# Shaping an antibody against ATP synthase subunits region ORF 7

The target, ATP synthase subunits region ORF 7: MLRLGASVGVHQGSRILFSDFADGGQMWTGNGPREYRLDVTFPEPFTRTPAVTVGLSMWDMDHKTNSRMDIGAENITPQGFQIVFKTWGDTRIARVRADWLAIGSVRDDEDWEIE

The starting antibody Fv: VH: QVQLLESGAELARPGASVKLSCKASGYTFTDYDMQWVRQRPGQGLEWIGAIDPQYGGARYSQKFKGKATLTADTSSSTASMQLSSLASEDSAVYYCARMDYERSYWGQGTSVTVSS VL: DIQMTQSPSSLSASLGGKVTITCKANQDIGKNVAWYQHKPGKGPRLLIYYSNNLASGISSRFSGSGSGRDYSFSISNLEPEDAATYYCLQYYGLPKTFGGGTKLEIK

The two are predicted to dock like this:
């Protein structure tokens, strides 16, 4: 349950992770295990490690291969996290977009005024 | 197609500040972090930090906290690094770079010389 | 911070030969290693990413291997243009960190 009006911050964002059909990259041309890692840095840090969820909001894949997509957040800290996207086998992926949501504790506005 | 054009060489006195710029073209500026790397004379490459032009977050190597300040101006597609309280050890070539894990693009480097 | 210990610091080798450069991380970095070539007056050039994948347009004379903490990079059939300084880079965590570099001279 999310309680609004407390010292809770929310950060959300969106990013095209790769465009490998256009760019000739390994997600389109390659085979076997493949991994893309994107650093996400919060504009303001949380006071403690936030909760983070990441999901795909768009994917453009070859219709002739099995769809194999694994996305998640790794190395979550108060300053940021990493989006990690993986595929394997003969899967061919032209491009994907990831959306994320981070929720956690932030400094109280009254604390900023004291400082 | 992707180009990163860095500002010109800087000569500065100890204690001064300089602001280096990196103008990006050939891609959507807000879609990628801009990273900064330096090389001191006779030394290897050092990662300084990165800025997210879309959301404004910046990260720094511990060595450069308080020394470097990264900003980005989306209207001009320009990333900037301010170096403060310059000392002789800050004399180096400074690169901006877009370092995707499978692709990288680098500026030509900006020389900063700090002399008394 | 993740440290990358690169060796050797310099190499001298003959045309047509092969050289191998190593980097050791102080923790498991899950193959999140890139290798760069740097020549004076130019920005670095990406050769290898994810331990063993060739970057686009890079000759298969360049290769990489390794996992966990131990990584290596090789150049076969050396050409005069291979004279440069080579760096490993870990991008598993922040801050990103380079190895100390290896200067390659061609005799």

Antibody residues are marked HC (heavy chain) or LC (light chain) and numbered sequentially along each chain. All structures and binding changes described here came from computation rather than measurement.

The site lay mostly on the target's strands and mixed both charges, notably R15, E35, R37 and D39, with D20, D23 and Q26 in helical segments. At the start, salt bridges joined HC D52 to target R15, HC R103 to target D23, and LC K96 to target D39. Each candidate was built on the best design so far, the baseline, and compared with it.

## The heavy-chain loops

When HC D33Y + HC Y101H + HC E102R were introduced, predicted binding declined sharply. In CDR-H3, HC Y101 had rested against target E35 and Y36 and hydrogen-bonded to the E35 backbone. HC E102 had sat near the like-charged target D20, and HC D33 had grazed target R15 and D39. The candidate could not be placed reliably, so the cause stayed unclear and the starting design remained the baseline.

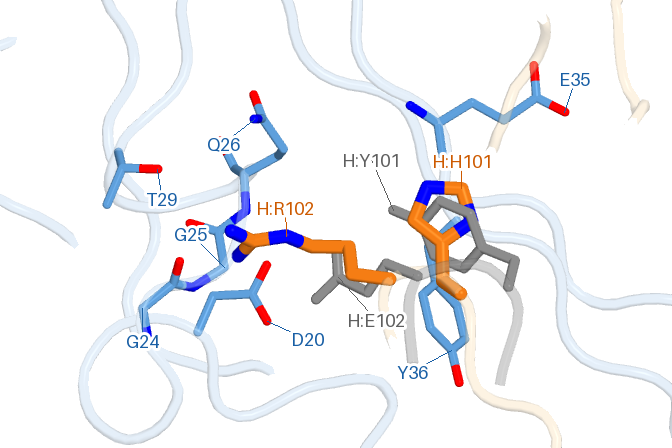
HC Y101H + HC E102R overlaid on the earlier pose near target D20, E35 and Y36, with old side chains gray, new ones orange and target residues blue. The close-ups each come from a single predicted structure, whose polar contacts are dashed; the text counts only contacts that most of the models share.

Carrying HC Y55N + LC N53R + LC P95I, the modelled complex appeared more stable than the baseline. In CDR-H2, HC Y55 had touched target H11, G13 and W100 and bonded to the S14 backbone. The smaller asparagine instead hydrogen-bonded to the backbone of target T41 and leaned on P43. In CDR-L2, LC R53 reached the backbone of target P33, where the shorter asparagine had made no lasting contact. LC 95 stayed uninvolved, while HC R59 gained a salt bridge to target D39. The new polar contacts may have helped, though no replacement could be credited alone. All three were carried forward.

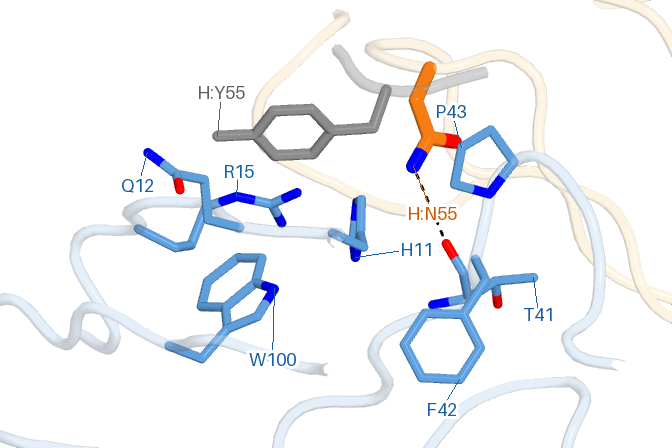
HC Y55N among target H11, T41, P43 and W100.

## CDR-L3 and the light-chain framework

The HC G57L + LC Y49W + LC L94Y candidate was predicted to bind far worse. In CDR-L3, LC L94 had nestled against target D39 and G80. HC G57 had only skimmed target T41 to P43, as framework residue LC Y49 had Q26. Every replacement added bulk, so crowding was plausible, but no dependable structure emerged to show it.

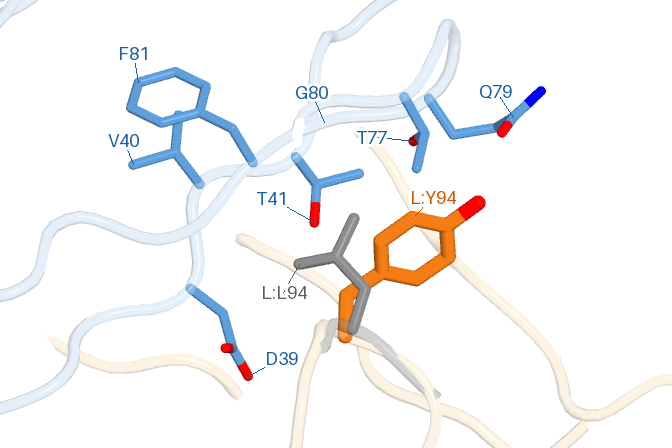
LC L94Y overlaid on the earlier pose beside target D39, Q79 and G80.

When LC Y91L + LC Y92Q went into the baseline, predicted binding held steady. Leucine kept the backbone hydrogen bond from LC 91 to target Q82 but lost the ring's contact with R37. At LC 92, a backbone bond to target N75 replaced tyrosine's hydrogen bond and packing there. Backbone bonds need no particular side chain, which may explain the tolerance. Neither replacement was kept.

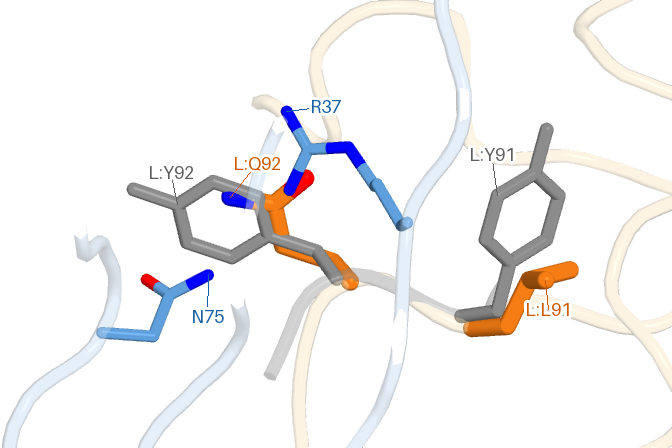
LC Y91L + LC Y92Q with target R37 and N75.

With LC Y49R + LC L94E, the computed complex looked far less stable and had no trustworthy arrangement. Glutamate would have put a negative charge where leucine had met target D39, suggesting repulsion. The arginine, replacing a faint contact with target Q26, could also have contributed.

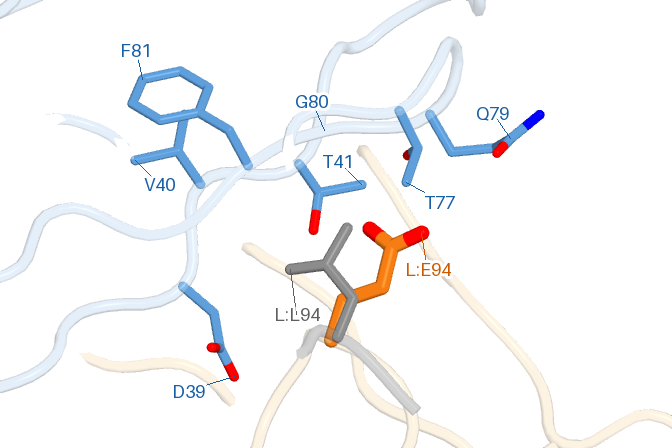
LC L94E overlaid on the earlier pose near target D39 and G80.

For HC Q54V + LC Y49F, the prediction was about the same binding. Valine gave up glutamine's marginal contact with target R15, while phenylalanine settled more fully against target Q26. Elsewhere, LC N32 gained a hydrogen bond to target E35 and HC Y101 lost its bond to that residue's backbone. Neither the amide nor the hydroxyl that had been removed seemed essential, and the baseline stayed.

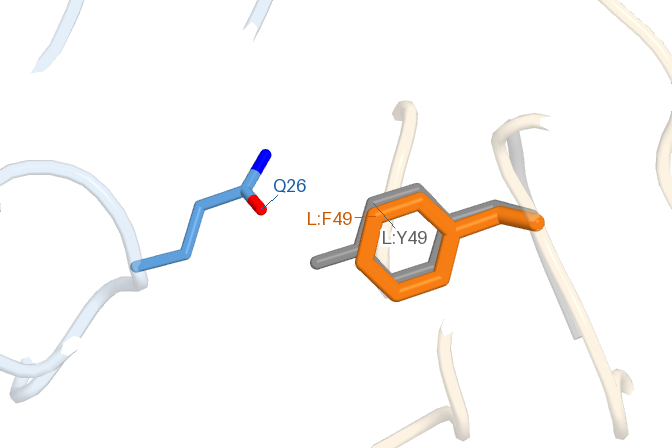
LC Y49F next to target Q26.

## Around target D39 and D20

Once HC D31G + LC R53F + LC L94K were introduced, predicted binding fell steeply, leaving no reliable pose. HC D31 had bonded to target R15 through its backbone, and LC R53 had offered target P33 a hydrogen bond that phenylalanine's side chain cannot make. Lysine at LC 94 might have looked like a partner for target D39, but LC K96 and HC R59 already supplied positive charge there.

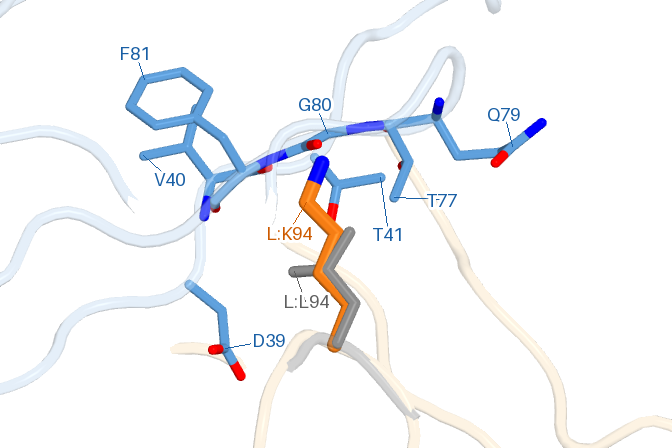
LC L94K overlaid on the earlier pose with target D39, T41 and G80.

Carrying HC D31G + HC E102R + LC Y91L, the modelled complex appeared as stable as the baseline. Glycine preserved the backbone bond to target R15, and arginine turned the like-charge pairing with target D20 into a salt bridge. Losses may have offset that gain: HC Y101 let go of target E35, and LC 91 no longer lay against target R37. The candidate was not kept, but it suggested that HC D31G and HC E102R had not by themselves caused the earlier drops.

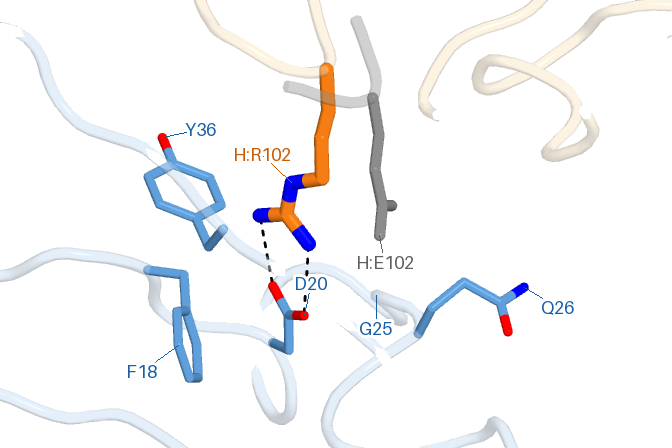
HC E102R with target D20, Q26 and Y36.

## The strand face from target R37 to Q82

The forecast for LC N32Q + LC G93S + LC L94H was much weaker binding. In CDR-L1, LC N32 had both touched and hydrogen-bonded to target R37, while the LC G93 backbone had bonded to target Q82. The new contacts could not be established. Aromatic, acidic and basic substitutes for LC L94 had now all accompanied large losses, hinting that leucine's nonpolar, branched shape mattered, though it was never replaced alone.

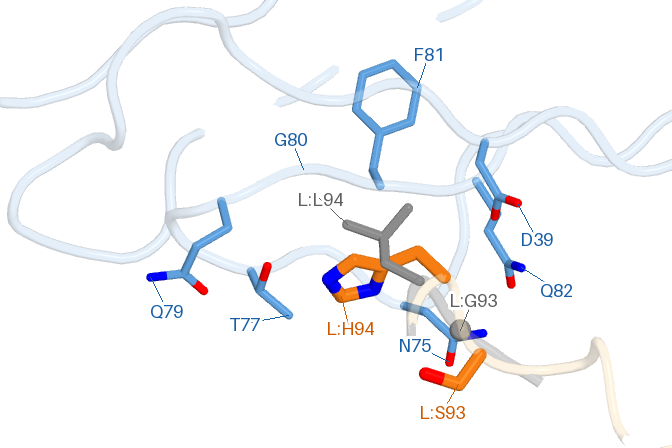
LC G93S + LC L94H near target D39, G80 and Q82.

When HC G57S + LC N32Q + LC Y92E entered the baseline, expected binding declined severely, and no convincing complex formed. The longer glutamine may have spoiled the fit of LC 32 against target R37. Alternatively, glutamate may have been a poor substitute for tyrosine at target N75, or serine too large for glycine's place beside target T41 to P43.

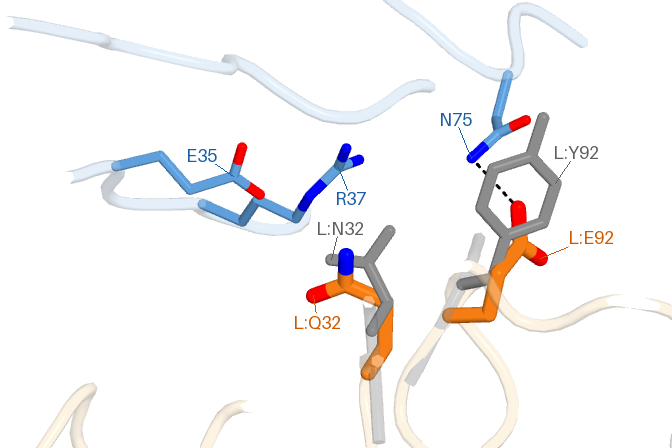
LC N32Q + LC Y92E with target E35, R37 and N75.

With HC R59A + LC Y49S + LC Y92E, the predicted complex appeared far less stable. HC R59 had formed a salt bridge with target D39 and a hydrogen bond with T41, neither possible for alanine's methyl group. That was a plausible cost, but the tyrosines near target Q26 and N75 had gone too, and the new geometry was uncertain.

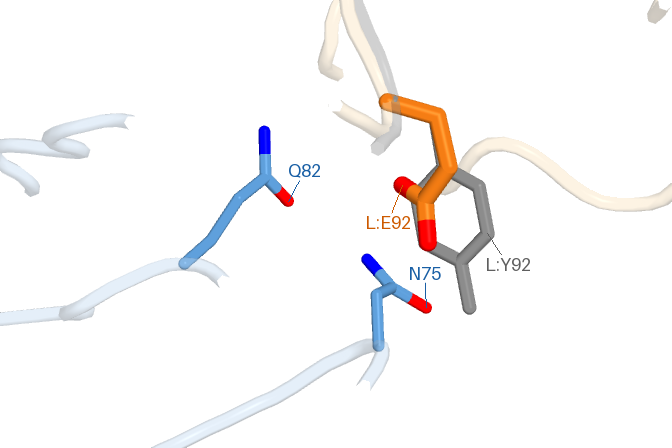
LC Y92E overlaid on the earlier pose beside target N75 and Q82.

As for HC R59F + LC Y49W + LC Y92K, it was computed to bind far worse, again without a credible placement. Phenylalanine offered bulk at HC 59 but no charge or hydrogen bond for target D39 and T41. This fitted a need for arginine, although the larger ring near target Q26 and the new charge near N75 clouded the inference.

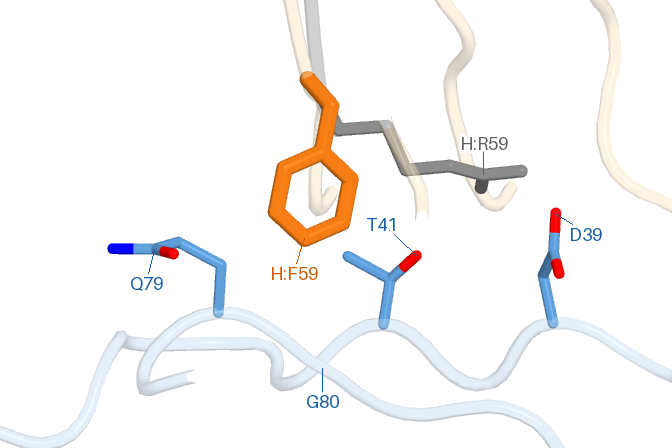
HC R59F near target D39, T41 and Q79.

## CDR-L2 and target P33

When LC Y49N + LC Y50W were introduced, predicted binding improved. LC Y50 had lain against target E35 and hydrogen-bonded to it. Tryptophan, with a broader ring system and its own hydrogen-bond donor, kept both interactions and also covered target P33. Asparagine at LC 49 dropped the faint contact with target Q26. Aromatic rings pair well with proline, making tryptophan the likelier contributor, though its smaller neighbour may have helped. The pair joined the baseline.

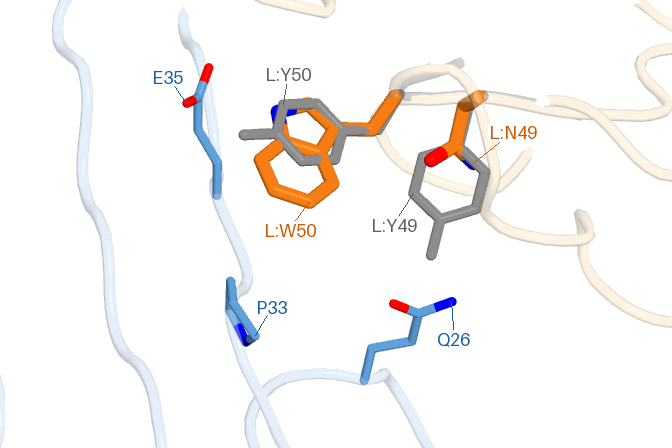
LC Y49N + LC Y50W with target Q26, P33 and E35.

## Around target E35 and N75

Carrying HC Y101F + LC Y92D + LC G93N, the modelled complex appeared less stable. Phenylalanine still rested on target E35 and Y36 but, lacking the hydroxyl, lost the bond to the E35 backbone. LC D92 held target N75 only through a backbone bond, while LC N93 kept its bond to target Q82 and added contact with N75. The E35 bond had disappeared before without a net penalty, so the new charge at LC 92 was also a suspect. The baseline stood.

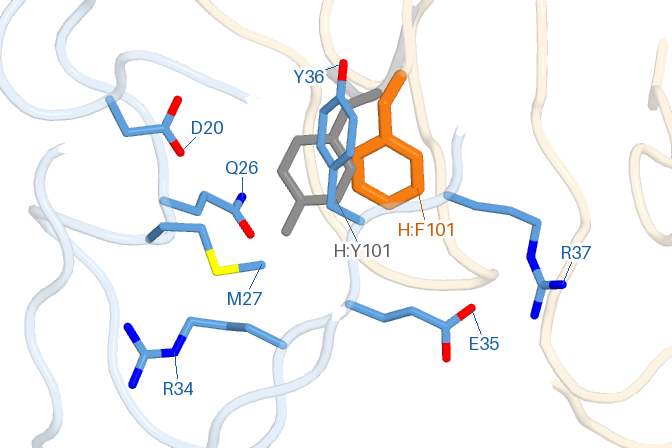
HC Y101F beside target E35, Y36 and R37.

The HC P53A + LC N52S + LC Y92N candidate was predicted to bind better. Asparagine at LC 92 kept a hydrogen bond to target N75 with a compact, neutral side chain. HC 53 and LC 52 made no lasting target contact before or after. Elsewhere, LC R53 settled against target Q26 and LC L94 against target Q79. The loops may have seated more snugly, but the contacts did not reveal which replacement was responsible. All three were kept.

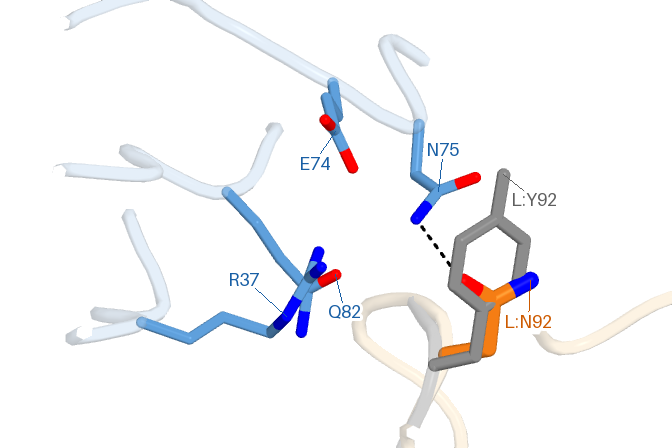
LC Y92N with target R37, N75 and Q82.

## The whole interface

That candidate was the best overall, with predicted binding far better than at the start. It carried HC P53A + HC Y55N and LC Y49N + LC Y50W + LC N52S + LC N53R + LC Y92N + LC P95I.

Its sequence: VH: QVQLLESGAELARPGASVKLSCKASGYTFTDYDMQWVRQRPGQGLEWIGAIDAQNGGARYSQKFKGKATLTADTSSSTASMQLSSLASEDSAVYYCARMDYERSYWGQGTSVTVSS VL: DIQMTQSPSSLSASLGGKVTITCKANQDIGKNVAWYQHKPGKGPRLLINWSSRLASGISSRFSGSGSGRDYSFSISNLEPEDAATYYCLQYNGLIKTFGGGTKLEIK

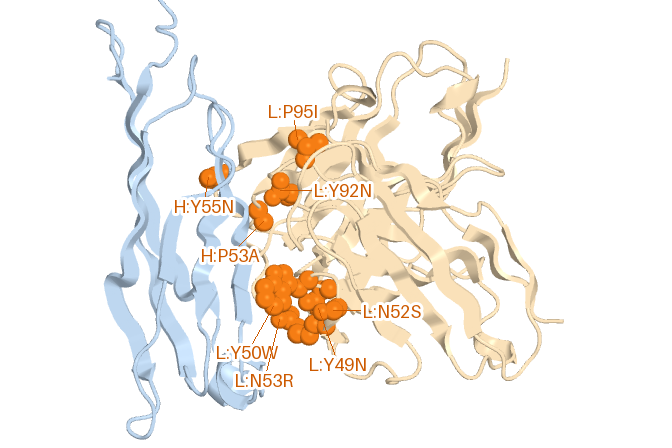
The final complex, with the target pale blue, the antibody pale orange and side chains that differ from the start as orange spheres.

The predictions favored complementary charges on the target's strands: HC R59 and LC K96 at target D39, and HC D52 at target R15. Target R37 was surrounded by LC N32, LC Y91 and HC Y101, the last of which had shifted in the final model and also hydrogen-bonded to target D39.

Around that centre, they favored leucine at LC 94 against target D39, Q79 and G80, a broad aromatic at LC 50 over target P33 and E35, and a long hydrogen-bond donor at LC 53 by target Q26. Small neutral amides suited HC 55, at the target's T41 backbone, and LC 92, at target N75.

They argued against replacing LC L94 or HC R59, lengthening LC N32, enlarging HC G57, or putting either charge at LC 92. Because every candidate combined replacements, each of these preferences remains an inference.